Student: The target is a DUF4304 domain-containing protein from Bacteroidota, and the binder is a small designed protein.
Target sequence: MIKDKFKEIVKAGIYPPLKDAGFKKSGNHFIKKLDETQQVVTLQLSQGNSHEQLRFYFRCGILINGIKPEPRDLKSEVYADYRFSIDRVTNEFDNDQFDITNDTQIAPIAKKIEEVIKSELIPFFNKHETEKACIDFMTSQDSLQGSFDLIKYLCVNNQISHLEEYVIRLTKFLKSIKGQYSDPNTARKRVDKMISLISEFEKLTPELKEKIEKSW
Starting binder sequence: MTIEEKIDELLEILSKNGLDEYKKLVNSDDAYFFIFGPKNEESKREEQLYILKEIIKNELGEDYFD

The predicted pose of the binder on its target:
């Protein structure tokens, strides 16, 4: 009964808009492969599901084909270079989670999900179809996600002004969150690793190092 | 069995099946902070377990845990 409601919600509200946008279904994964990137929506079922309640989450991801040298296949959002939940693109749902019970009315929830996918999720994916768009987006965030791979990318592609801006942002962000680590040296060690990586690629100038240290 | 012991068990499954390259997806500082910062250590372990199960299902079979 509950699993049938989940399948009906997927059939009515989740798969149709994703299919129209070019995603192909494989189990609970919906994958779109483009020239420079791959995109995925993964429906994660909660471990606590029962005959009376099913909870699921939207776990989304983008893989940037060129950020690493080896070919990769985006099978699930856990393989993505950028992972996000649906709350990244919408405020329409509480806590990123969806609860289905025997009392759940399928049509209203499926319609609401479909509207969010069409009007918010798909447009977000469409803005991030190219390598450049993804790199520009990820390096503009106060986030550690993918940071070493992004630094390598910027070094290899000789994007020095972008590298400087990004590393200064990361340094300021690491300083602002250093108190959230149990080891007070963790944030500083991360900054040191970034410096070492830039030096390894021979892109560390005295001027850049000074700017990083002033941002700490 | 503790959650740490479950995680170690799944990491061993990766090693035994030649999947050590995927351990970086579980132990990355980026994965920890993106998912769990500033939430708590229990959420970190639960996310590690989720990532491990997903990798195992994708590489060794969707019904591996059935």
């Amino acid at each position: 009964m509950i699993k049938d409601k989940f399948k009906e919600i997927v059939k009515a509200g989740i798969y149709p808009p994703l299919k129209d946008a070019g995603f192909k279904k494989s189990g609970n994964h919906f994958i779109k492969k483009l020239d420079e990137t791959q995109q995925v929506v993964t429906l994660q079922l909660s471990q606590g599901n029962s005959h009376e309640q099913l909870r699921f989450y939207f776990r989304c991801g983008i893989l940037i084909n060129g950020i690493k040298p080896e070919p990769r296949d985006l099978k699930s959002e856990v393989y993505a270079d950028y992972r996000f939940s649906i709350d990244r693109v919408t405020n329409e749902f509480d806590n990123d989670q969806f609860d289905i019970t025997n009392d759940t009315q399928i049509a209203p929830i499926a319609k609401k999900i479909e509207e969010v996918i069409k009007s918010e999720l798909i447009p977000f994916f469409n803005k991030h179809e190219t390598e450049k768009a993804c790199i520009d987006f990820m390096t503009s965030q106060d986030s550690l996600q993918g940071s070493f791979d992004l630094i390598k990318y910027l070094c290899v592609n000789n994007q020095i002004s972008h590298l400087e801006e990004y590393v200064i942002r990361l340094t300021k962000f690491l300083k602002s969150i250093k108190g959230q680590y149990s080891d007070p040296n963790t944030a500083r060690k991360r900054v040191d690793k970034m410096i070492s990586l830039i030096s390894e690629f021979e892109k560390l100038t005295p001027e850049l190092k000074e700017k990083i240290e002033k941002s700490w | 069995m503790t959650i740490e012991e479950k995680i170690d068990e799944l990491l061993e499954i990766l090693s035994k099946n030649g999947l050590d390259e995927y351990k970086k997806l579980v132990n990355s500082d980026d994965a920890y902070f993106f998912i769990f910062g500033p939430k708590n250590e229990e959420s970190k372990r639960e996310e590690q377990l989720y990532i491990l199960k997903e990798i195992i299902k994708n590489e060794l079979g969707e019904d591996y845990f059935d």

Tutor: Every structure and every effect on binding discussed here comes from computer prediction, not from a laboratory test.

Student: The first candidate puts proline in place of Ile35, in a loop, and serine in place of Asn58, on helix 3. Any predicted binding penalty from this pair?

Tutor: None; it's a predicted bonus, and both edits are carried forward. Ile35 only grazes the target's Arg83, while Pro35 rests against the target's Ser143 and pairs backbone to backbone with its Leu144. Residue 58 lies against the target's Tyr79 either way. The pose also shifts, and the binder's Asp29 gains a salt bridge with the target's Lys193. That new pairing of opposite charges may help, but the two edits can't be credited separately.

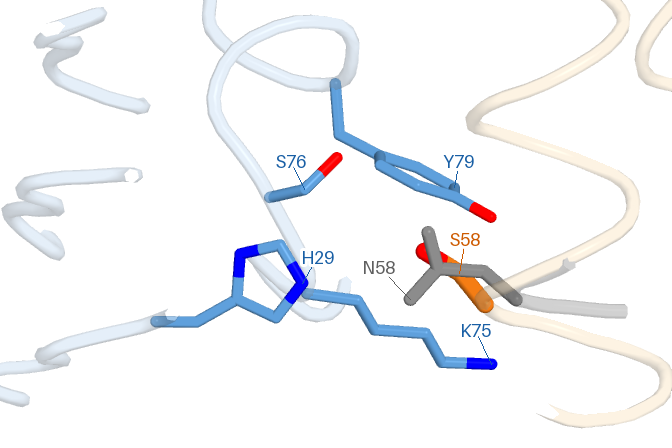
Serine in place of Asn58 on the binder, with the old side chain gray, the new one orange, and target residues including Lys75 and Tyr79 blue. Dashes in these pictures mark polar contacts in a single prediction; the description keeps to bonds found in a majority of the models.

Student: Next, serine in place of Phe36, in the same loop, with alanine in place of Ile55 on helix 3. Does this cost us anything in predicted binding?

Tutor: Yes, a great deal of binding is predicted to be lost, so the best design so far stands. Phe36 lies against the target's Ile177 and Gln180, and its backbone hydrogen-bonds to the target's Tyr181. Ile55 makes only slight contact with Val78 and Tyr79. The model can't place the variant reliably, so there are no new contacts to compare. Both edits shrink a hydrophobic side chain, which probably weakens the binder's grip, though the shares can't be separated.

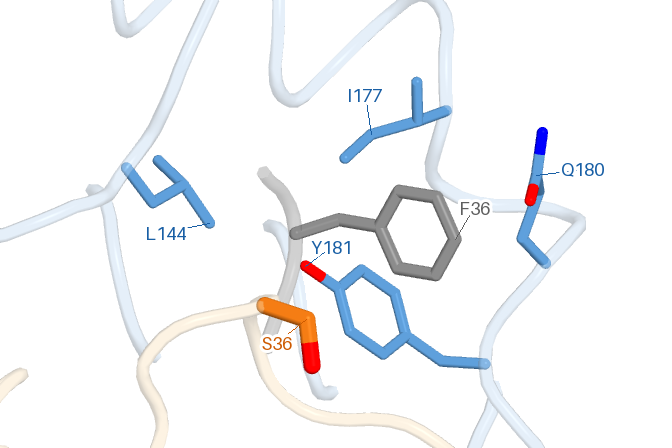
Serine in place of Phe36, the variant laid onto the earlier design's pose, with the target's Leu144, Ile177, Gln180 and Tyr181.

Student: Now phenylalanine in place of Lys39, in the loop before helix 3, and alanine in place of Leu52, on helix 3. Does the pair raise, lower or preserve predicted binding?

Tutor: It raises it, and both edits are kept. Lys39 offers only a backbone-to-backbone hydrogen bond with the target's Ser182. Phe39 gives that up but lies against the target's Gln180 and Tyr181. Residue 52 has no steady target contact before or after. An aromatic ring beside Tyr181 plausibly suits this spot better than a charged chain, though the edits were made together.

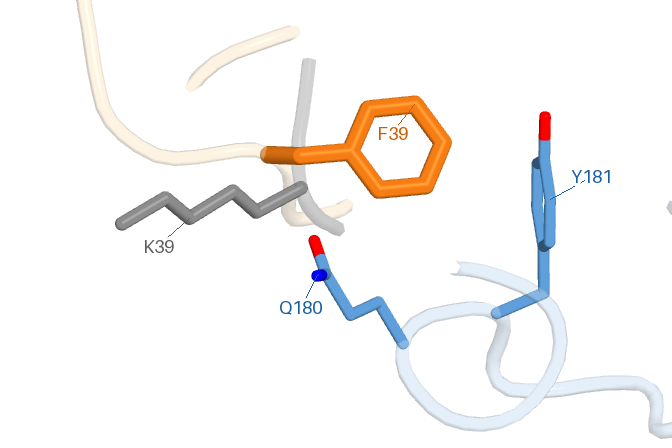
Phenylalanine in place of Lys39, the old binder laid onto the new pose, with the target's Gln180 and Tyr181.

Student: What about glutamine in place of Pro35, in the loop, with valine in place of Ile51, on helix 3? Is this candidate predicted to lose affinity?

Tutor: No, affinity is predicted to be preserved, but with no gain the best design so far stays. Pro35 now makes only light contact with the target's Arg83, Ser85 and Gln145, and Gln35 still grazes Arg83 and Gln145. Val51 keeps Ile51's contact with Val78 but loses the one with Arg83. Both replacements are modest in size, which may be why little changes.

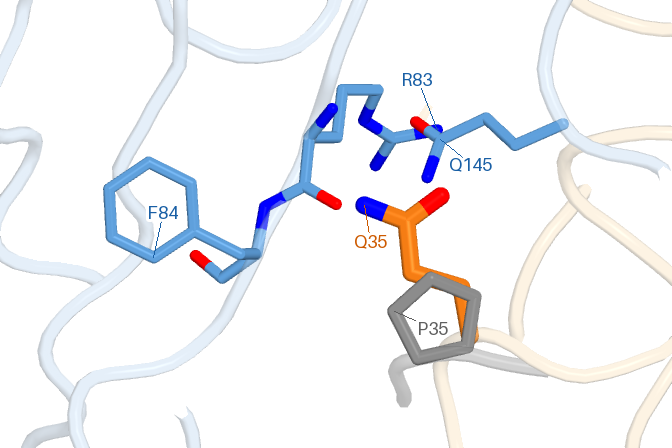
Glutamine in place of Pro35, with the target's Arg83, Phe84 and Gln145.

Student: Then tryptophan in place of Phe39, in the loop, and asparagine in place of Glu47, on helix 3. Is predicted binding preserved, improved or reduced?

Tutor: Reduced, so neither edit is kept. Trp39 holds Phe39's contacts with the target's Gln180 and Tyr181 and adds Ile177. Glu47, however, forms salt bridges with the target's Arg59 and Arg83, and Asn47 has no steady contact at all. Losing a negative charge that faces two arginines is the likelier cause, but no candidate tests it alone.

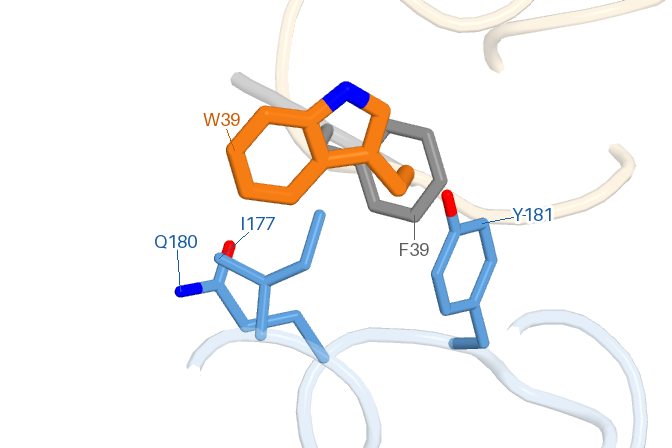
Tryptophan in place of Phe39, with the target's Ile177, Gln180 and Tyr181.

Student: Lysine in place of Tyr22, on helix 2, and lysine in place of Phe39, in the loop. Any predicted penalty?

Tutor: Yes, a penalty, and the best design so far is unchanged. Lys22 still lies against the target's Tyr79, as Tyr22 does, but without an aromatic ring. Lys39 merely grazes Gln180 and loses Tyr181. The binder's Tyr32 also drops its contact with Arg83. Less aromatic contact may explain the fall; which edit matters more is open.

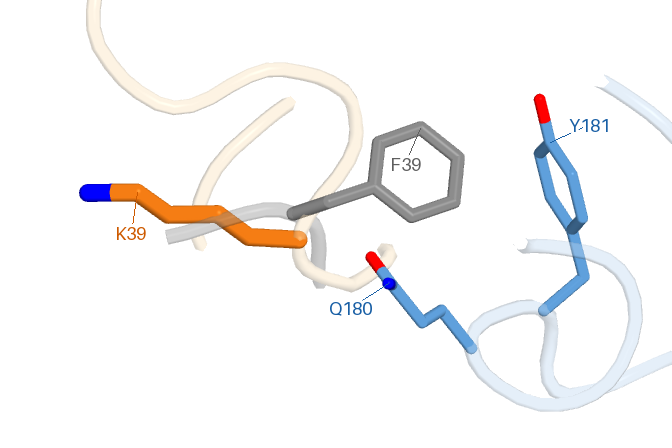
Lysine in place of Phe39, with the target's Gln180 and Tyr181.

Student: Consider threonine in place of Ala31 and phenylalanine in place of Tyr32, neighbors in the loop after helix 2. Does that cost us predicted binding?

Tutor: Yes, a large loss is predicted, and neither edit is kept. Ala31 only grazes the target's Leu144 and Gln145. Tyr32's side chain hydrogen-bonds to the backbone of the target's Ala80 and rests against Arg83. Neither replacement has a steady contact, and the pose shifts: Tyr22 leaves Tyr79 and Phe39 leaves Tyr181. Phenylalanine lacks the hydroxyl for that hydrogen bond, but whether this drives the loss is unclear from one pair.

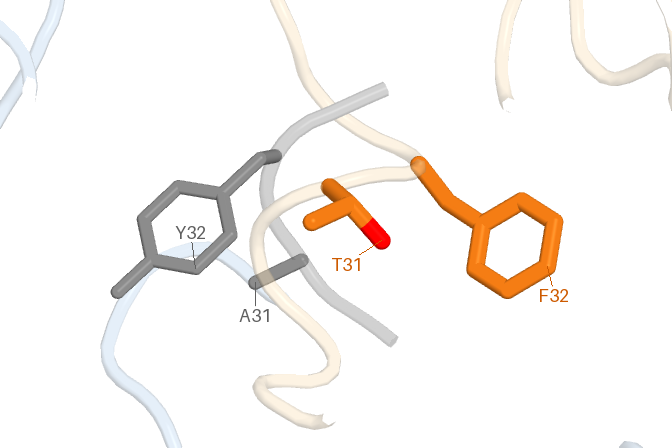
Phenylalanine in place of Tyr32 and threonine in place of Ala31, the old binder laid onto the new pose, with no target residue close enough to be drawn.

Student: Isoleucine in place of Tyr32, combined with lysine in place of Phe39. Does this raise, lower or preserve predicted binding?

Tutor: It preserves it, so the best design so far stays. Ile32 loses both Tyr32 contacts, with Ala80 and Arg83, and Lys39 again only grazes Gln180. The contacts don't explain why so little changes. It does hint that lysine at 39 isn't ruinous, which turns more suspicion onto the Tyr22 edit in the earlier pair.

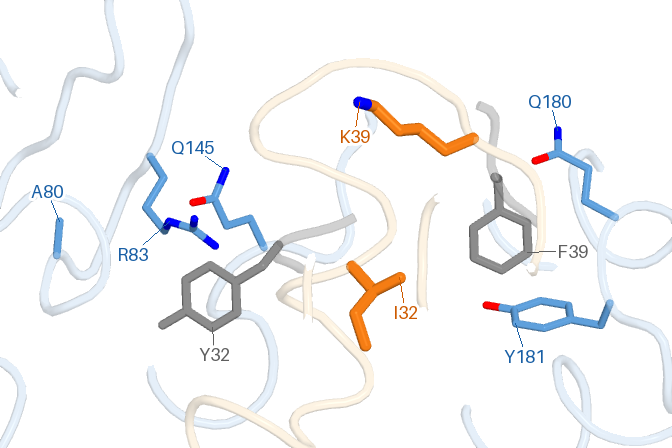
Isoleucine in place of Tyr32 and lysine in place of Phe39, with target residues including Ala80, Arg83, Gln180 and Tyr181.

Student: Serine in place of Asp30, in the loop, and glycine in place of Glu47, on helix 3. Is this candidate predicted to lose affinity?

Tutor: Yes, much affinity is predicted to be lost, and both edits are dropped. Asp30 forms a salt bridge with the target's Arg190; Ser30 has only a hydrogen bond from its backbone to Arg83. Gly47 loses the salt bridges to Arg59 and Arg83. The likely reason is that two acidic groups facing arginines vanish together, so neither can be blamed alone.

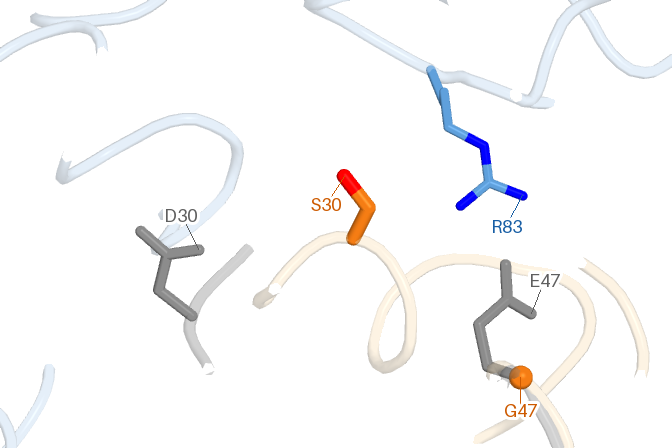
Serine in place of Asp30 and glycine in place of Glu47, the old binder laid onto the new pose, with the target's Arg83.

Student: Methionine in place of Pro35, in the loop, and leucine in place of Ile51, on helix 3. Is predicted binding preserved, improved or reduced?

Tutor: Greatly reduced, so the best design so far holds. Met35 actually gains contact with the target's Arg59 and Ser85, and Leu51 keeps Val78 while losing Arg83. But the pose shifts, and Tyr32 leaves Arg83. The longer methionine may force that shift, yet the pair doesn't isolate it.

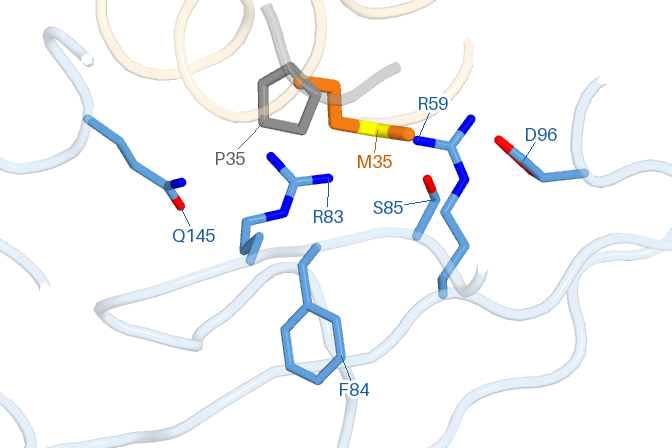
Methionine in place of Pro35, with target residues including Arg59, Arg83, Ser85 and Gln145.

Student: Tryptophan in place of Tyr50 and phenylalanine in place of Glu59, both on helix 3. Any predicted penalty?

Tutor: Yes, a heavy one, and neither edit is kept. Tyr50 lies against the target's Gln44, Arg59 and Val78. Glu59 forms a salt bridge with Lys75 and a hydrogen bond with Tyr79. The variant has no reliable predicted pose. Phenylalanine can't replace Glu59's charge, and tryptophan may be too bulky at 50, but the blame can't be divided.

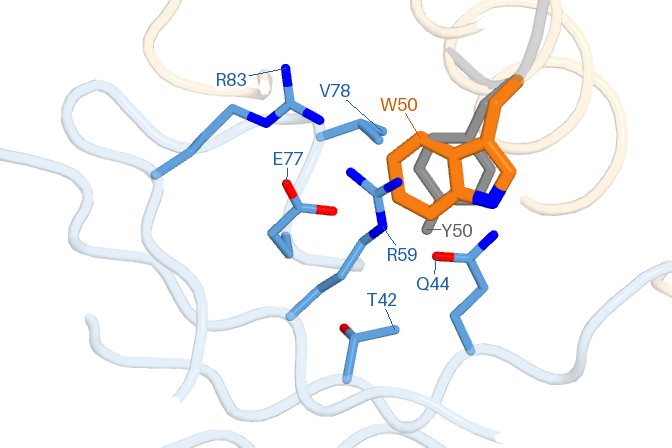
Tryptophan in place of Tyr50, the variant laid onto the earlier design's pose, with target residues including Gln44, Arg59 and Val78.

Student: Leucine in place of Tyr50, this time with glutamate in place of Ser58, also on helix 3. Does it cost us predicted binding?

Tutor: Yes, again a large loss, and the best design so far remains. Tyr50's contacts are those just described, and Ser58 rests against the target's Tyr79. Once more the model settles on no dependable pose. Leucine lacks the aromatic ring and hydroxyl, and glutamate is larger and charged where serine is small; either could hurt.

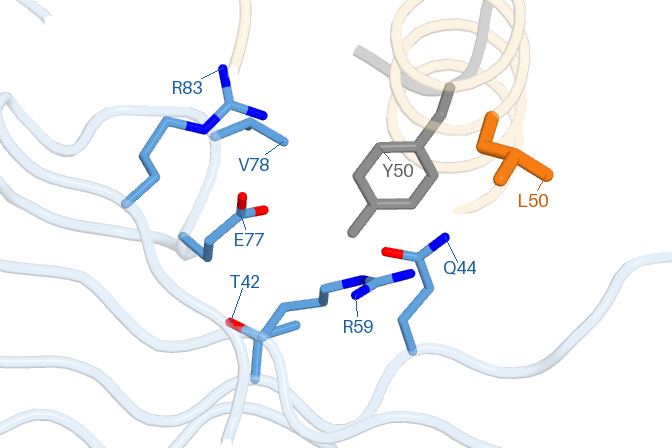
Leucine in place of Tyr50, with target residues including Gln44, Arg59 and Val78.

Student: Glutamine in place of Ala31, with phenylalanine in place of Tyr32 once more. Does this raise, lower or preserve predicted binding?

Tutor: It preserves it, and nothing is carried forward. Neither new side chain has a steady target contact, but the pose shifts and the binder's Phe34 comes to rest against Arg59, Arg83 and Phe84, which may compensate. Since phenylalanine at 32 is shared with the threonine candidate, it can't by itself account for that large loss. Threonine at 31 looks like the poorer choice, though the contacts don't say why.

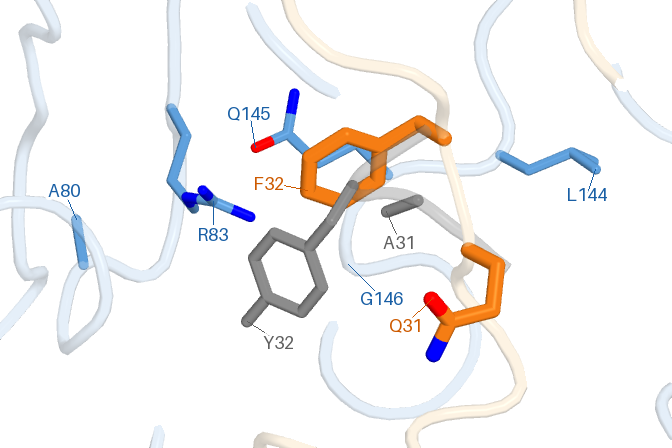
Phenylalanine in place of Tyr32 and glutamine in place of Ala31, with target residues including Ala80, Arg83, Leu144 and Gln145.

Student: Glutamate in place of Tyr32, in the loop, and lysine in place of Glu54, on helix 3. Is this candidate predicted to lose affinity?

Tutor: Yes, affinity is predicted to drop, so both edits are set aside. Glu32 only grazes a new set of target residues, including Tyr181 and Arg190. Lys54 keeps Glu54's contact with Val78 and adds Ser76 and a hydrogen bond with Gln44. Yet the pose shifts and Glu47 loses its salt bridge with Arg59, a plausible part of the cost.

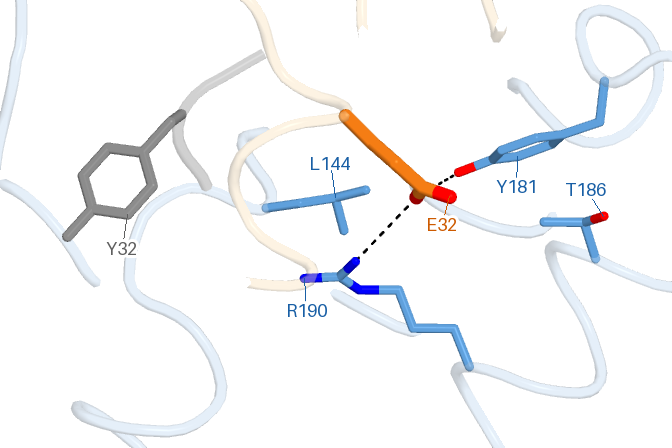
Glutamate in place of Tyr32, the old binder laid onto the new pose, with the target's Leu144, Tyr181, Thr186 and Arg190.

Student: Lysine in place of Ser15, on helix 1, and asparagine in place of Phe34, in the loop. Is predicted binding preserved, improved or reduced?

Tutor: Improved, by a large margin, and both edits are carried forward. Neither position has a steady target contact before or after, so direct contacts don't explain the gain. Nearby, Asp30 gains a hydrogen bond with the target's Tyr181, Asp29 meets Phe148, and Tyr32 moves from Arg83 to Tyr181. Perhaps a polar side chain simply suits position 34 better than a hydrophobic one with no partner.

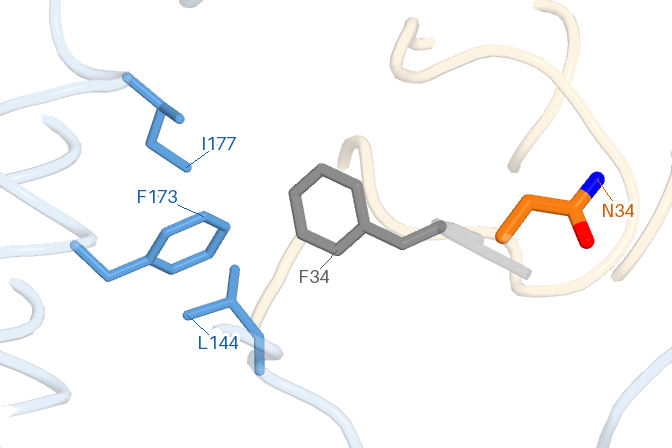
Asparagine in place of Phe34, with the target's Leu144, Phe173 and Ile177.

Student: Isoleucine in place of Tyr32 again, now with asparagine in place of Ser58, on helix 3. Any predicted penalty?

Tutor: Yes, a severe one, and neither edit is kept. In this design Tyr32 rests against the target's Tyr181 and hydrogen-bonds with Ser182, both side chain and backbone. Ile32 touches Leu144 and Tyr181 but can't make side-chain hydrogen bonds. Residue 58 stays against Tyr79 either way, so the loss at 32 is the likelier cause, though not isolated.

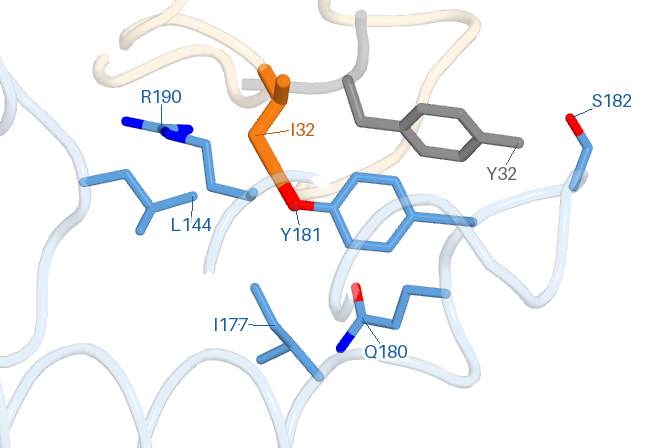
Isoleucine in place of Tyr32, with target residues including Leu144, Tyr181, Ser182 and Arg190.

Student: Which design finishes as the overall best?

Tutor: The one carrying proline at 35, serine at 58, phenylalanine at 39, alanine at 52, lysine at 15 and asparagine at 34. It is predicted to bind far better than the start.
Final binder sequence: MTIEEKIDELLEILKKNGLDEYKKLVNSDDAYFNPFGPFNEESKREEQLYIAKEIIKSELGEDYFD

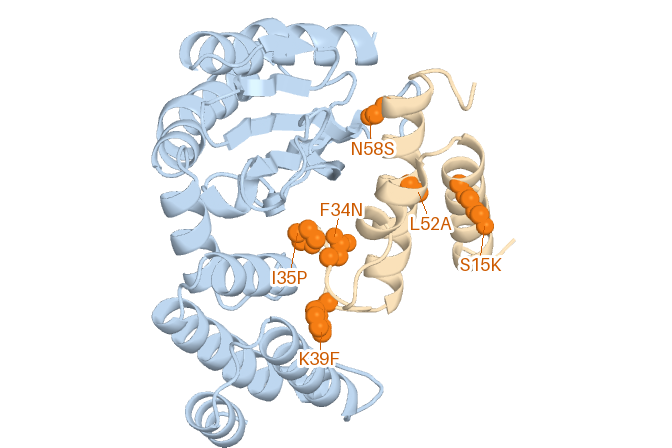
The whole final complex, target pale blue and binder pale orange, with the side chains that differ from the start as orange spheres.

Student: So what does this target want from a binder?

Tutor: The predictions favor acidic side chains facing its basic ones: Glu47 toward Arg59 and Arg83, and Glu59 toward Lys75. Both pairs of edits that removed Glu47 lowered predicted binding. They also favor Tyr50 against Gln44, Arg59 and Val78, since tryptophan and leucine there each came with a large loss, always alongside a second edit. Around the target's Tyr79, an aromatic at 22 and a small side chain at 58 look sensible.

In the loop, Phe36 and Phe39 supply hydrophobic contact, although lysine at 39 was once tolerated. Tyr32 seems replaceable until it engages Tyr181 and Ser182; after that, keeping it looks wise. Asp30 is best left acidic, a lesson resting on one paired test. Position 34 seems to prefer a polar side chain when it has no partner on the target.

What to avoid, with the same caution about paired edits, is threonine at 31, methionine at 35, and any change that strips negative charge from in front of the target's arginines.